User: What is the target, and where does the binder sit on it?

Model: It is a bacterial dihydroneopterin aldolase, an enzyme of folate synthesis. The binder, a helical 93-residue miniprotein, lays its second and third helices across a patch of strands, loops and helix that mixes charged and nonpolar side chains. All structures and outcomes here are computed, so real binding may differ.

User: The target sequence is: MKIFFEGLELETIIGLWDWERKEKRIILCDCIVEFDYQKSDAIEDTINYADLATSFRKIAQDQSYYLLERLLEDLKTFMHENIPQLLAYQIKLTKIDVLEHAKCCGVEDTWSKSNKHSI

The starting binder, our first parent, is: GLRRYVRRHRRAVRQALAVYNSLSAAQKAEAQPMYDHIQFLARRLPRSLRRIRAASGGSARDRRARRLQIRLIAQETRTLRIMREEKREIRAQ

Co-folded model of the target and the binder:
């Protein structure tokens, strides 16, 4: 089963410049998670996308970062530690209007359970 | 409304540039990355306005797009105010 959300607004301190350290900025998150739902009807064997989104927002809100990649790693770690029957994910963090001639920029990563050939 | 956000952003740019322009040559050299960022943020405002106009419909998608751009304008205004205050502190030293 796959669950997803798009354009989730995270607020965090991000960047190296002194003025970036003083106020939270908006980062957009897109996330798709695949997990094995069909093995159980128990709630602990599934994930609510609203709970995942709330957890991502709290992680960003409670931390500060220099690098967007470090925020991405914390979100990935949370998914590995807190999603039962996790099979794969795709996650993207986007900074809006940072480059003058681009719509956005950011970091993206994917993961699948070891030696899997399907995503 | 939107007019107030735009007015505040433009004022914050002007005020930050005024403080930068009052710095000594040595202080300006140290503050060059901040000056470059002020200019970048000044150029972003017309871009935000174009995106708001392009999302002119009543759909939920358009309303969210406009809201996000207004939040970005407000965020940039706060950044400009922070940079202005840091430059005032440098000048006073």
């Amino acid at each position: 089963m796959k669950i997803f959300f798009e354009g989730l607004e995270l607020e965090t301190i991000i960047g190296l410049w002194d003025w970036e350290r003083k106020e939270k900025r908006i980062i957009l998150c897109d996330c798709i998670v695949e997990f094995d739902y069909q093995k159980s009807d128990a709630i602990e064997d599934t994930i609510n996308y609203a709970d995942l989104a709330t957890s991502f927002r709290k992680i960003a809100q409670d931390q500060s970062y220099y690098l967007l990649e470090r925020l991405l790693e914390d979100l990935k770690t949370f998914m590995h530690e807190n999603i039962p029957q996790l099979l794969a994910y795709q996650i993207k963090l986007t900074k809006i209007d940072v480059l003058e001639h681009a719509k956005c920029c950011g970091v993206e990563d994917t993961w699948s359970k070891s030696n899997k050939h399907s995503i | 409304g939107l007019r107030r956000y735009v007015r505040r952003h433009r004022r914050a740019v002007r005020q930050a540039l005024a403080v930068y322009n009052s710095l000594s040559a040595a202080q300006k050299a140290e503050a060059q990355p901040m000056y470059d960022h002020i200019q970048f943020l000044a150029r972003r405002l017309p871009r935000s306005l174009r995106r708001i106009r392009a999302a002119s419909g009543g759909s939920a998608r358009d309303r969210r797009a406009r809201r996000l751009q207004i939040r970005l304008i407000a965020q940039e205004t706060r950044t400009l105010r922070i940079m202005r205050e840091e430059k005032r502190e440098i000048r006073a030293q």

The binder's Glu86, on helix 3, forms a salt bridge with the target's Lys22. Can you tell me whether E86F weakens binding?

Model: Yes, the mutant is predicted to bind more weakly, so the parent stays. It has no reliable pose, which leaves its contacts unknown. A rigid ring may fit poorly here.

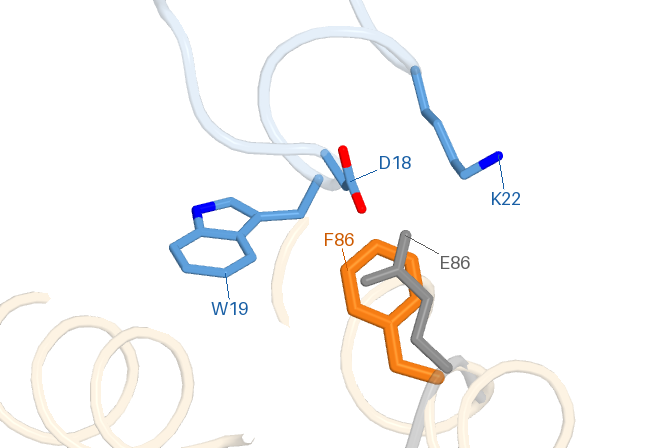
E86F beside the target's Asp18, Trp19 and Lys22, with the old side chain gray, the new one orange and target residues blue. Here and below, any dashes link polar atoms that lie close in one sampled model; the discussion ignores those that don't recur across predictions.

User: The binder's Arg91, further along helix 3, makes no lasting contact. Does R91Q improve binding?

Model: No, it is predicted to be roughly neutral and is not kept. Glutamine also stays clear of the target, which probably explains the indifference.

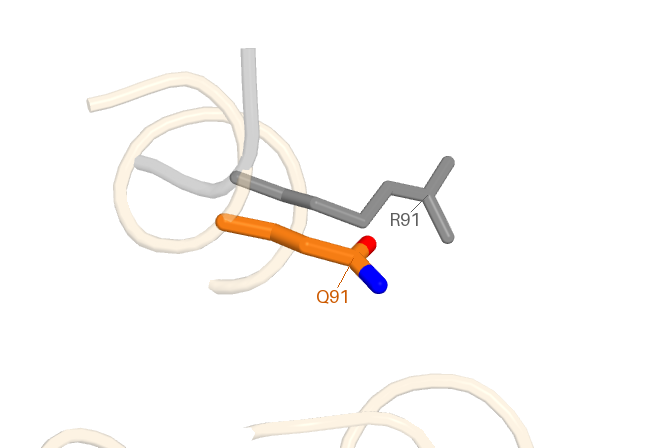
R91Q, with no target residue near enough to show.

User: The binder's Lys87 has no steady partner either. Is the K87L mutant worse than the parent?

Model: No, its predicted binding is better, and it becomes the parent. Leu87 makes no steady contact itself, though the binder's Leu68, Leu72 and Glu86 gain packing against the target's Leu28, Ile26 and Trp19, respectively. Any benefit seems indirect.

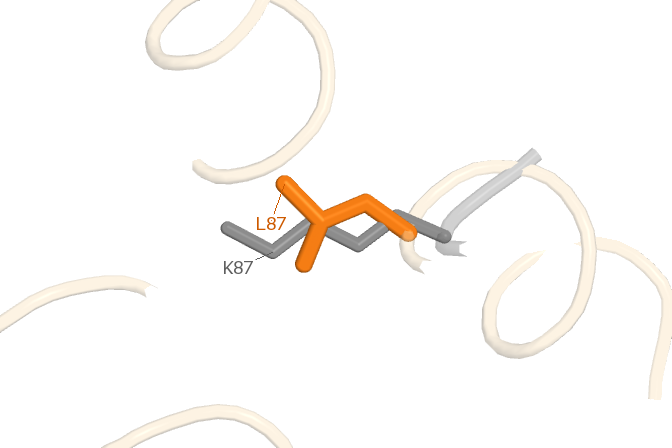
K87L, with no target residue near enough to show.

User: Arg71 on helix 3 forms salt bridges with the target's Glu9 and Glu11 and rests on its Ile26. Might R71I make a weaker binder?

Model: Not weaker, just equivalent in the prediction, so Arg71 stays. Isoleucine only grazes Glu9 and Ile26, suggesting that those salt bridges are dispensable.

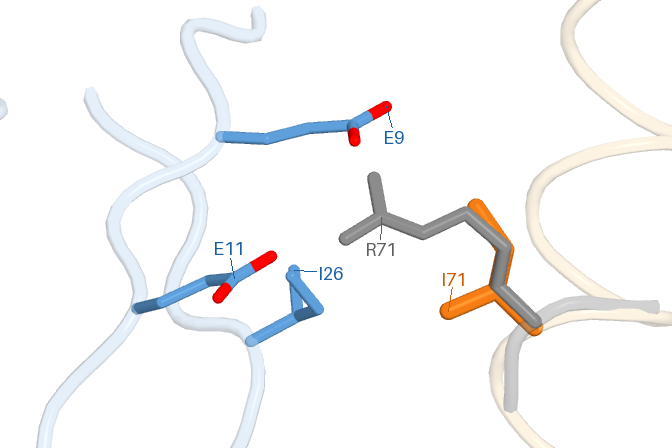
R71I with the target's Glu9, Glu11 and Ile26.

User: In the current parent, Glu86 pairs with the target's Lys22 and lies against its Trp19 and Asp18. Does E86M improve binding?

Model: Yes, predicted binding improves, and Met86 is carried forward. It packs against Asp18, Trp19 and Lys22, while the binder's Pro33 also reaches Trp19. Methionine probably helps by removing a negative charge beside Asp18 and offering a nonpolar chain that can bend where phenylalanine cannot.

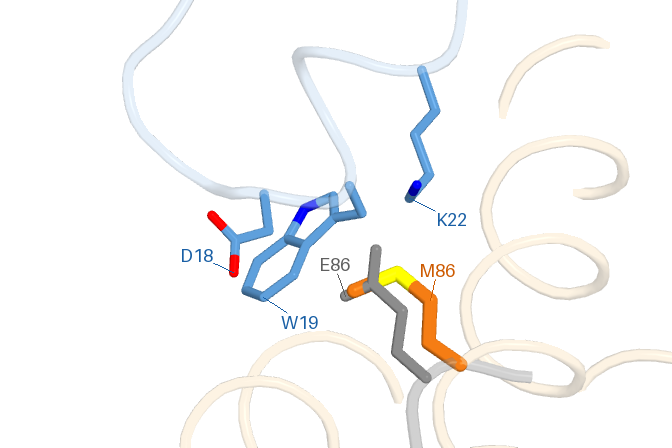
E86M with the target's Asp18, Trp19 and Lys22.

User: His37 on helix 2 sits against the target's Trp19. Is H37N worse than the parent?

Model: Yes, far worse by prediction, and it is dropped. Asparagine still packs against Trp19, so the contacts alone don't explain the loss. The shape of the histidine ring may matter.

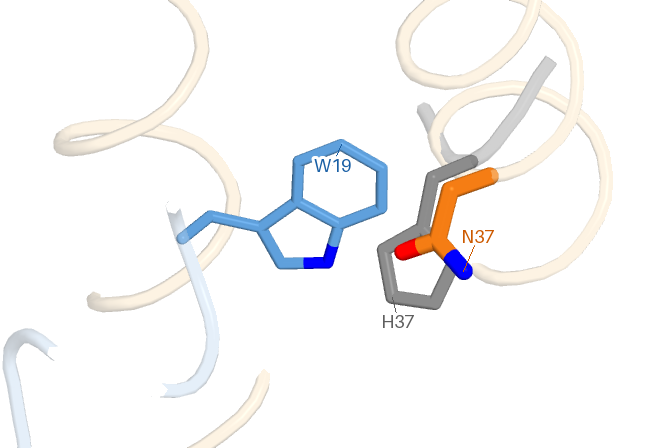
H37N with the target's Trp19.

User: The binder's Met86 covers the target's Asp18, Trp19 and Lys22. Would M86S weaken binding?

Model: Yes, the expected binding is much weaker, so methionine stays. Serine holds no steady contact, and the binder's Pro33 loses Trp19. Removing the negative charge is apparently not enough: the side chain must also reach the target.

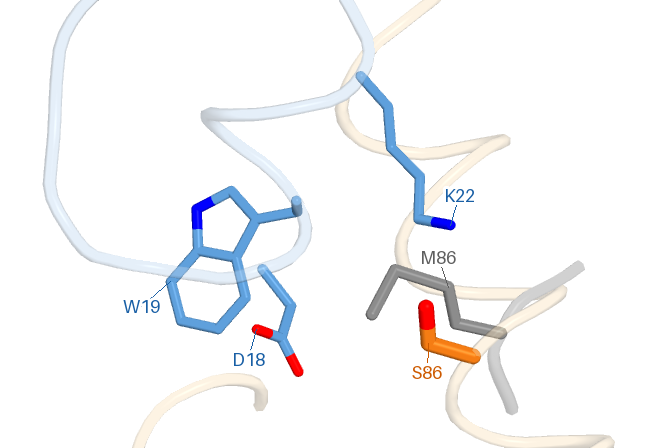
M86S with the target's Asp18, Trp19 and Lys22.

User: Back at the binder's His37, against the target's Trp19, does H37F improve binding?

Model: No, it makes predicted binding far worse and is discarded. Phenylalanine still meets Trp19, but the binder loses Pro33's contact there and Thr79's backbone hydrogen bond to the target's Glu23. Since neither an amide nor a nonpolar ring substitutes, histidine's combination of shape and polarity may be what fits.

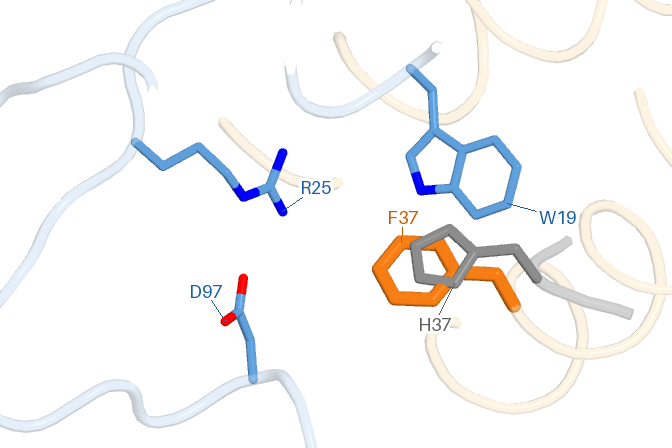
H37F with the target's Trp19, Arg25 and Asp97.

User: Arg47 on helix 2 hydrogen-bonds to the target backbone at Glu100 and Ala102. Is the R47K mutant worse?

Model: No, it is predicted to be equivalent, and the parent stands. Lysine keeps the bond to Glu100, so a long, positive hydrogen-bond donor seems sufficient.

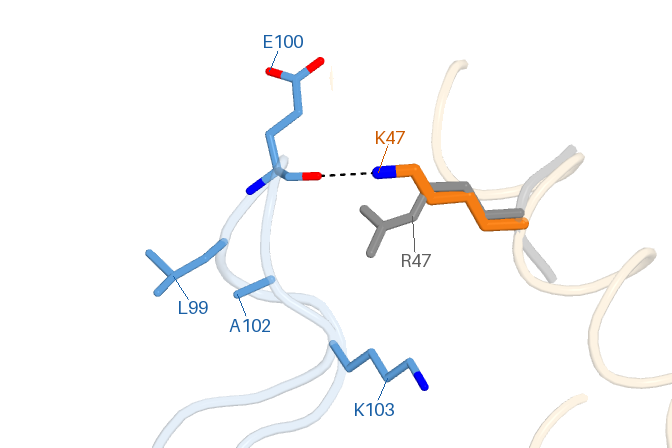
R47K with the target's Leu99, Glu100, Ala102 and Lys103.

User: Glu76 on helix 3 has no steady contact with the target. I wonder whether E76R makes the binder weaker.

Model: Not weaker; much stronger in the prediction, and this mutant becomes the parent. Arg76 packs against the target's Asp97 and forms a salt bridge with it. The binder's Leu41 also meets Asp97, and its His37 gains a hydrogen bond to the target's Trp19. Swapping a negative charge for a long positive side chain probably suits this acidic loop.

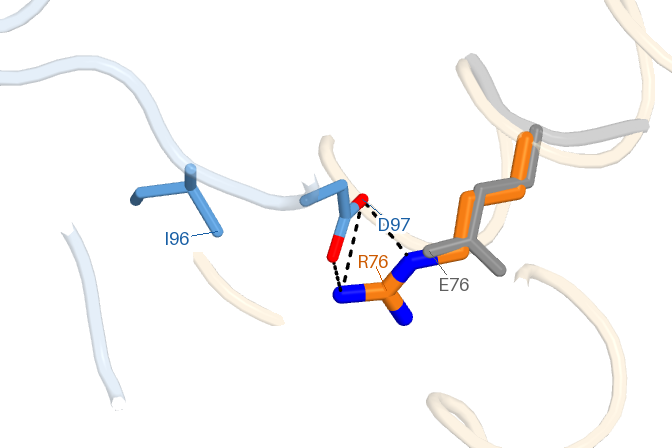
E76R with the target's Ile96 and Asp97.

User: Arg44 on helix 2 also pairs with the target's Asp97, and hydrogen-bonds to its backbone at Ala102 and Lys103. Does R44Q improve binding?

Model: No, the predicted effect is about neutral, so Arg44 remains. Glutamine only brushes Asp97 and Glu100, and the binder's His37 loses its hydrogen bond. Perhaps Arg76 makes another positive charge at Asp97 unnecessary.

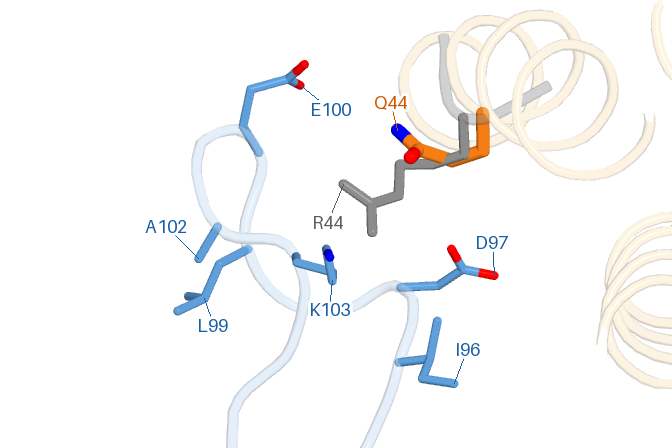
R44Q with the target's loop residues, including Asp97, Glu100, Ala102 and Lys103.

User: The binder's Arg71 still bridges the target's Glu9 and Glu11 beside Ile26. Is R71W worse than the parent?

Model: Yes, it is predicted to be far worse and is set aside. Tryptophan packs against Ile26 without the salt bridges. Isoleucine gave those up harmlessly in an earlier parent, so bulk is the likelier problem.

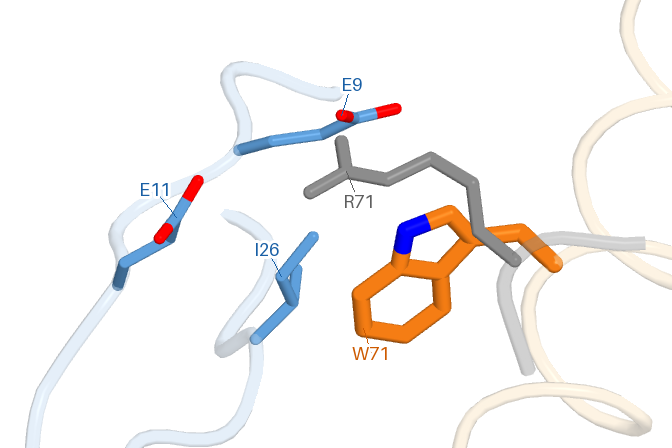
R71W with the target's Glu9, Glu11 and Ile26.

User: Arg51 on helix 2 now only skims the target's Lys103. Could R51H weaken binding?

Model: It is computed to be equivalent, and the parent is unchanged. Histidine skims Lys103 too, so this peripheral position probably contributes little.

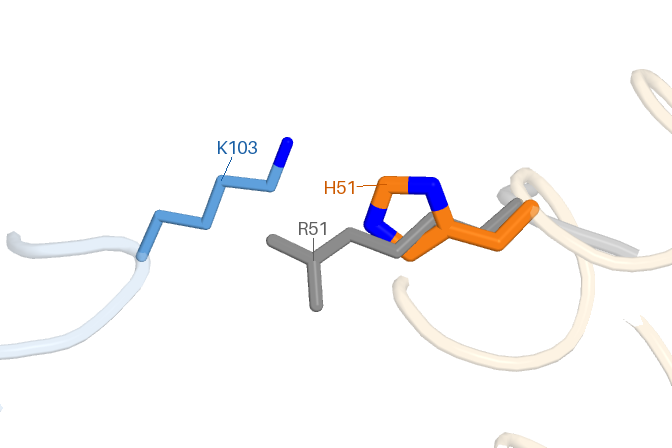
R51H with the target's Lys103.

User: Returning to the binder's Arg44, which holds the target's Asp97 and nearby backbone, does R44N improve binding?

Model: No, it worsens predicted binding and is not adopted. Asparagine packs against Asp97 and hydrogen-bonds to its backbone, but the binder's Leu41 loses Asp97. Given that glutamine is tolerated, length may matter more than charge.

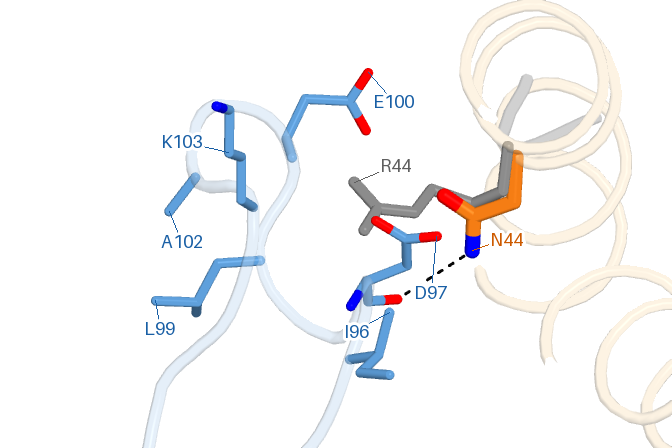
R44N with the target's loop residues, including Asp97, Ala102 and Lys103.

User: Gln75 on helix 3 lies against the target's Arg25 and hydrogen-bonds to the backbone of its Ile26. Is the Q75S mutant worse?

Model: Yes, it is predicted to be worse, so glutamine stays. Serine hardly reaches Lys24 and Arg25, and the binder's His37, Leu41 and Thr79 lose interactions too. It is probably too short to bond to the strand.

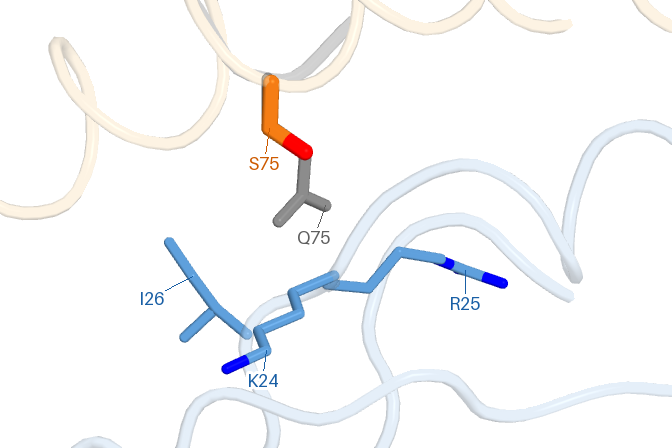
Q75S with the target's Lys24, Arg25 and Ile26.

User: The binder's Arg76 has its salt bridge with the target's Asp97. Can you say whether R76Q weakens binding?

Model: Yes, weaker binding is expected, and arginine is retained. Glutamine only grazes Asp97. The binder's Arg51 picks up a salt bridge there, but its Arg44 loses one. This suggests that the positive side chain at 76 helps beyond simply replacing glutamate.

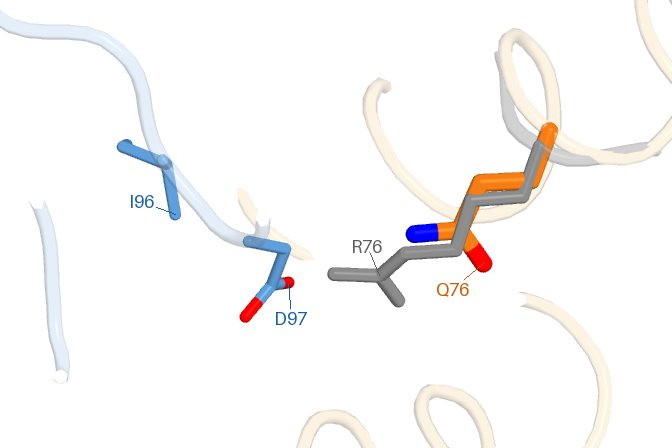
R76Q with the target's Ile96 and Asp97.

User: Phe40 on helix 2 lies across the target's Asp97, Val98, Leu99 and Glu100. Does F40E improve binding?

Model: No, predicted binding is far worse, and Phe40 stays. Glutamate makes only glancing contact with that stretch. It likely forfeits nonpolar packing while placing a negative charge near Asp97 and Glu100.

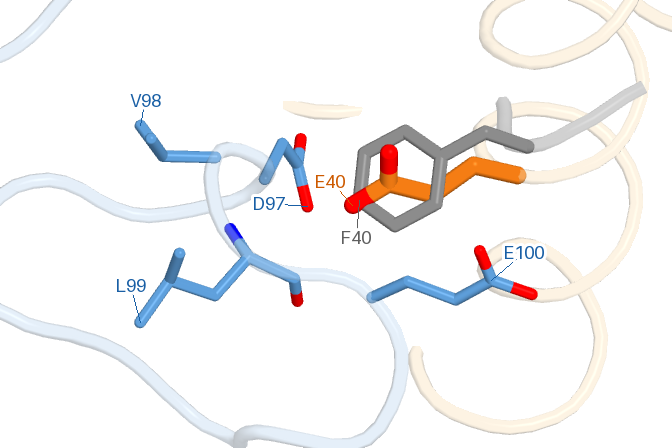
F40E with the target's Asp97, Val98, Leu99 and Glu100.

User: The binder's Arg44 still reaches the target's Asp97, Ala102 and Lys103. Is R44A worse than the parent?

Model: Yes, it is worse in the prediction and is not kept. Alanine scarcely meets Asp97, and the binder's His37 loses its hydrogen bond. Glutamine shows similar losses without the penalty, so the contacts don't settle the cause, though a preference for length fits all the mutants here.

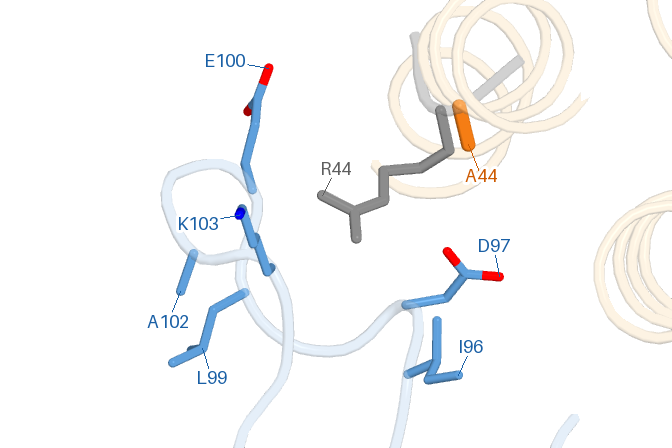
R44A with the target's loop residues, including Asp97, Ala102 and Lys103.

User: Which design is best overall?

Model: The one carrying E76R, E86M and K87L. It is predicted to bind far better than the starting design, with a confidently modelled interface.

Its sequence is: GLRRYVRRHRRAVRQALAVYNSLSAAQKAEAQPMYDHIQFLARRLPRSLRRIRAASGGSARDRRARRLQIRLIAQRTRTLRIMREMLREIRAQ

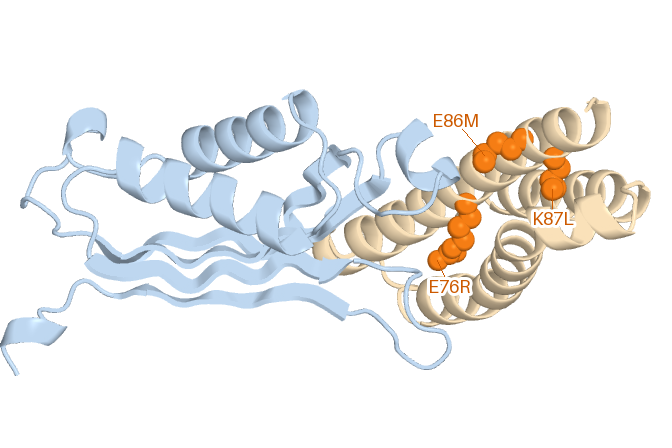
The final complex, with the target pale blue, the binder pale orange and the mutated side chains as orange spheres.

User: What does this target want from a binder?

Model: The predictions favor enclosing the target's Trp19 with the binder's histidine at 37 and a long, flexible, nonpolar residue at 86. Binder residues Pro33, Met34, Thr79, Ile82 and Met83 complete that cluster, though their roles are untested.

Along the target's loop from Asp97 to Glu100, they favor phenylalanine at binder position 40, arginine at 76 and a long polar side chain at 44. Glutamine at 75 reaches the target's strand backbone, and leucine at 87 seems to help indirectly. Positions 47, 51 and 91 tolerate the mutations tried, and the salt bridges from 71 appear optional.

The predictions argue against negative charge at 40, 76 or 86, short side chains at 44, 75 or 86, bulky rings at 71 or 86, and asparagine or phenylalanine in place of His37.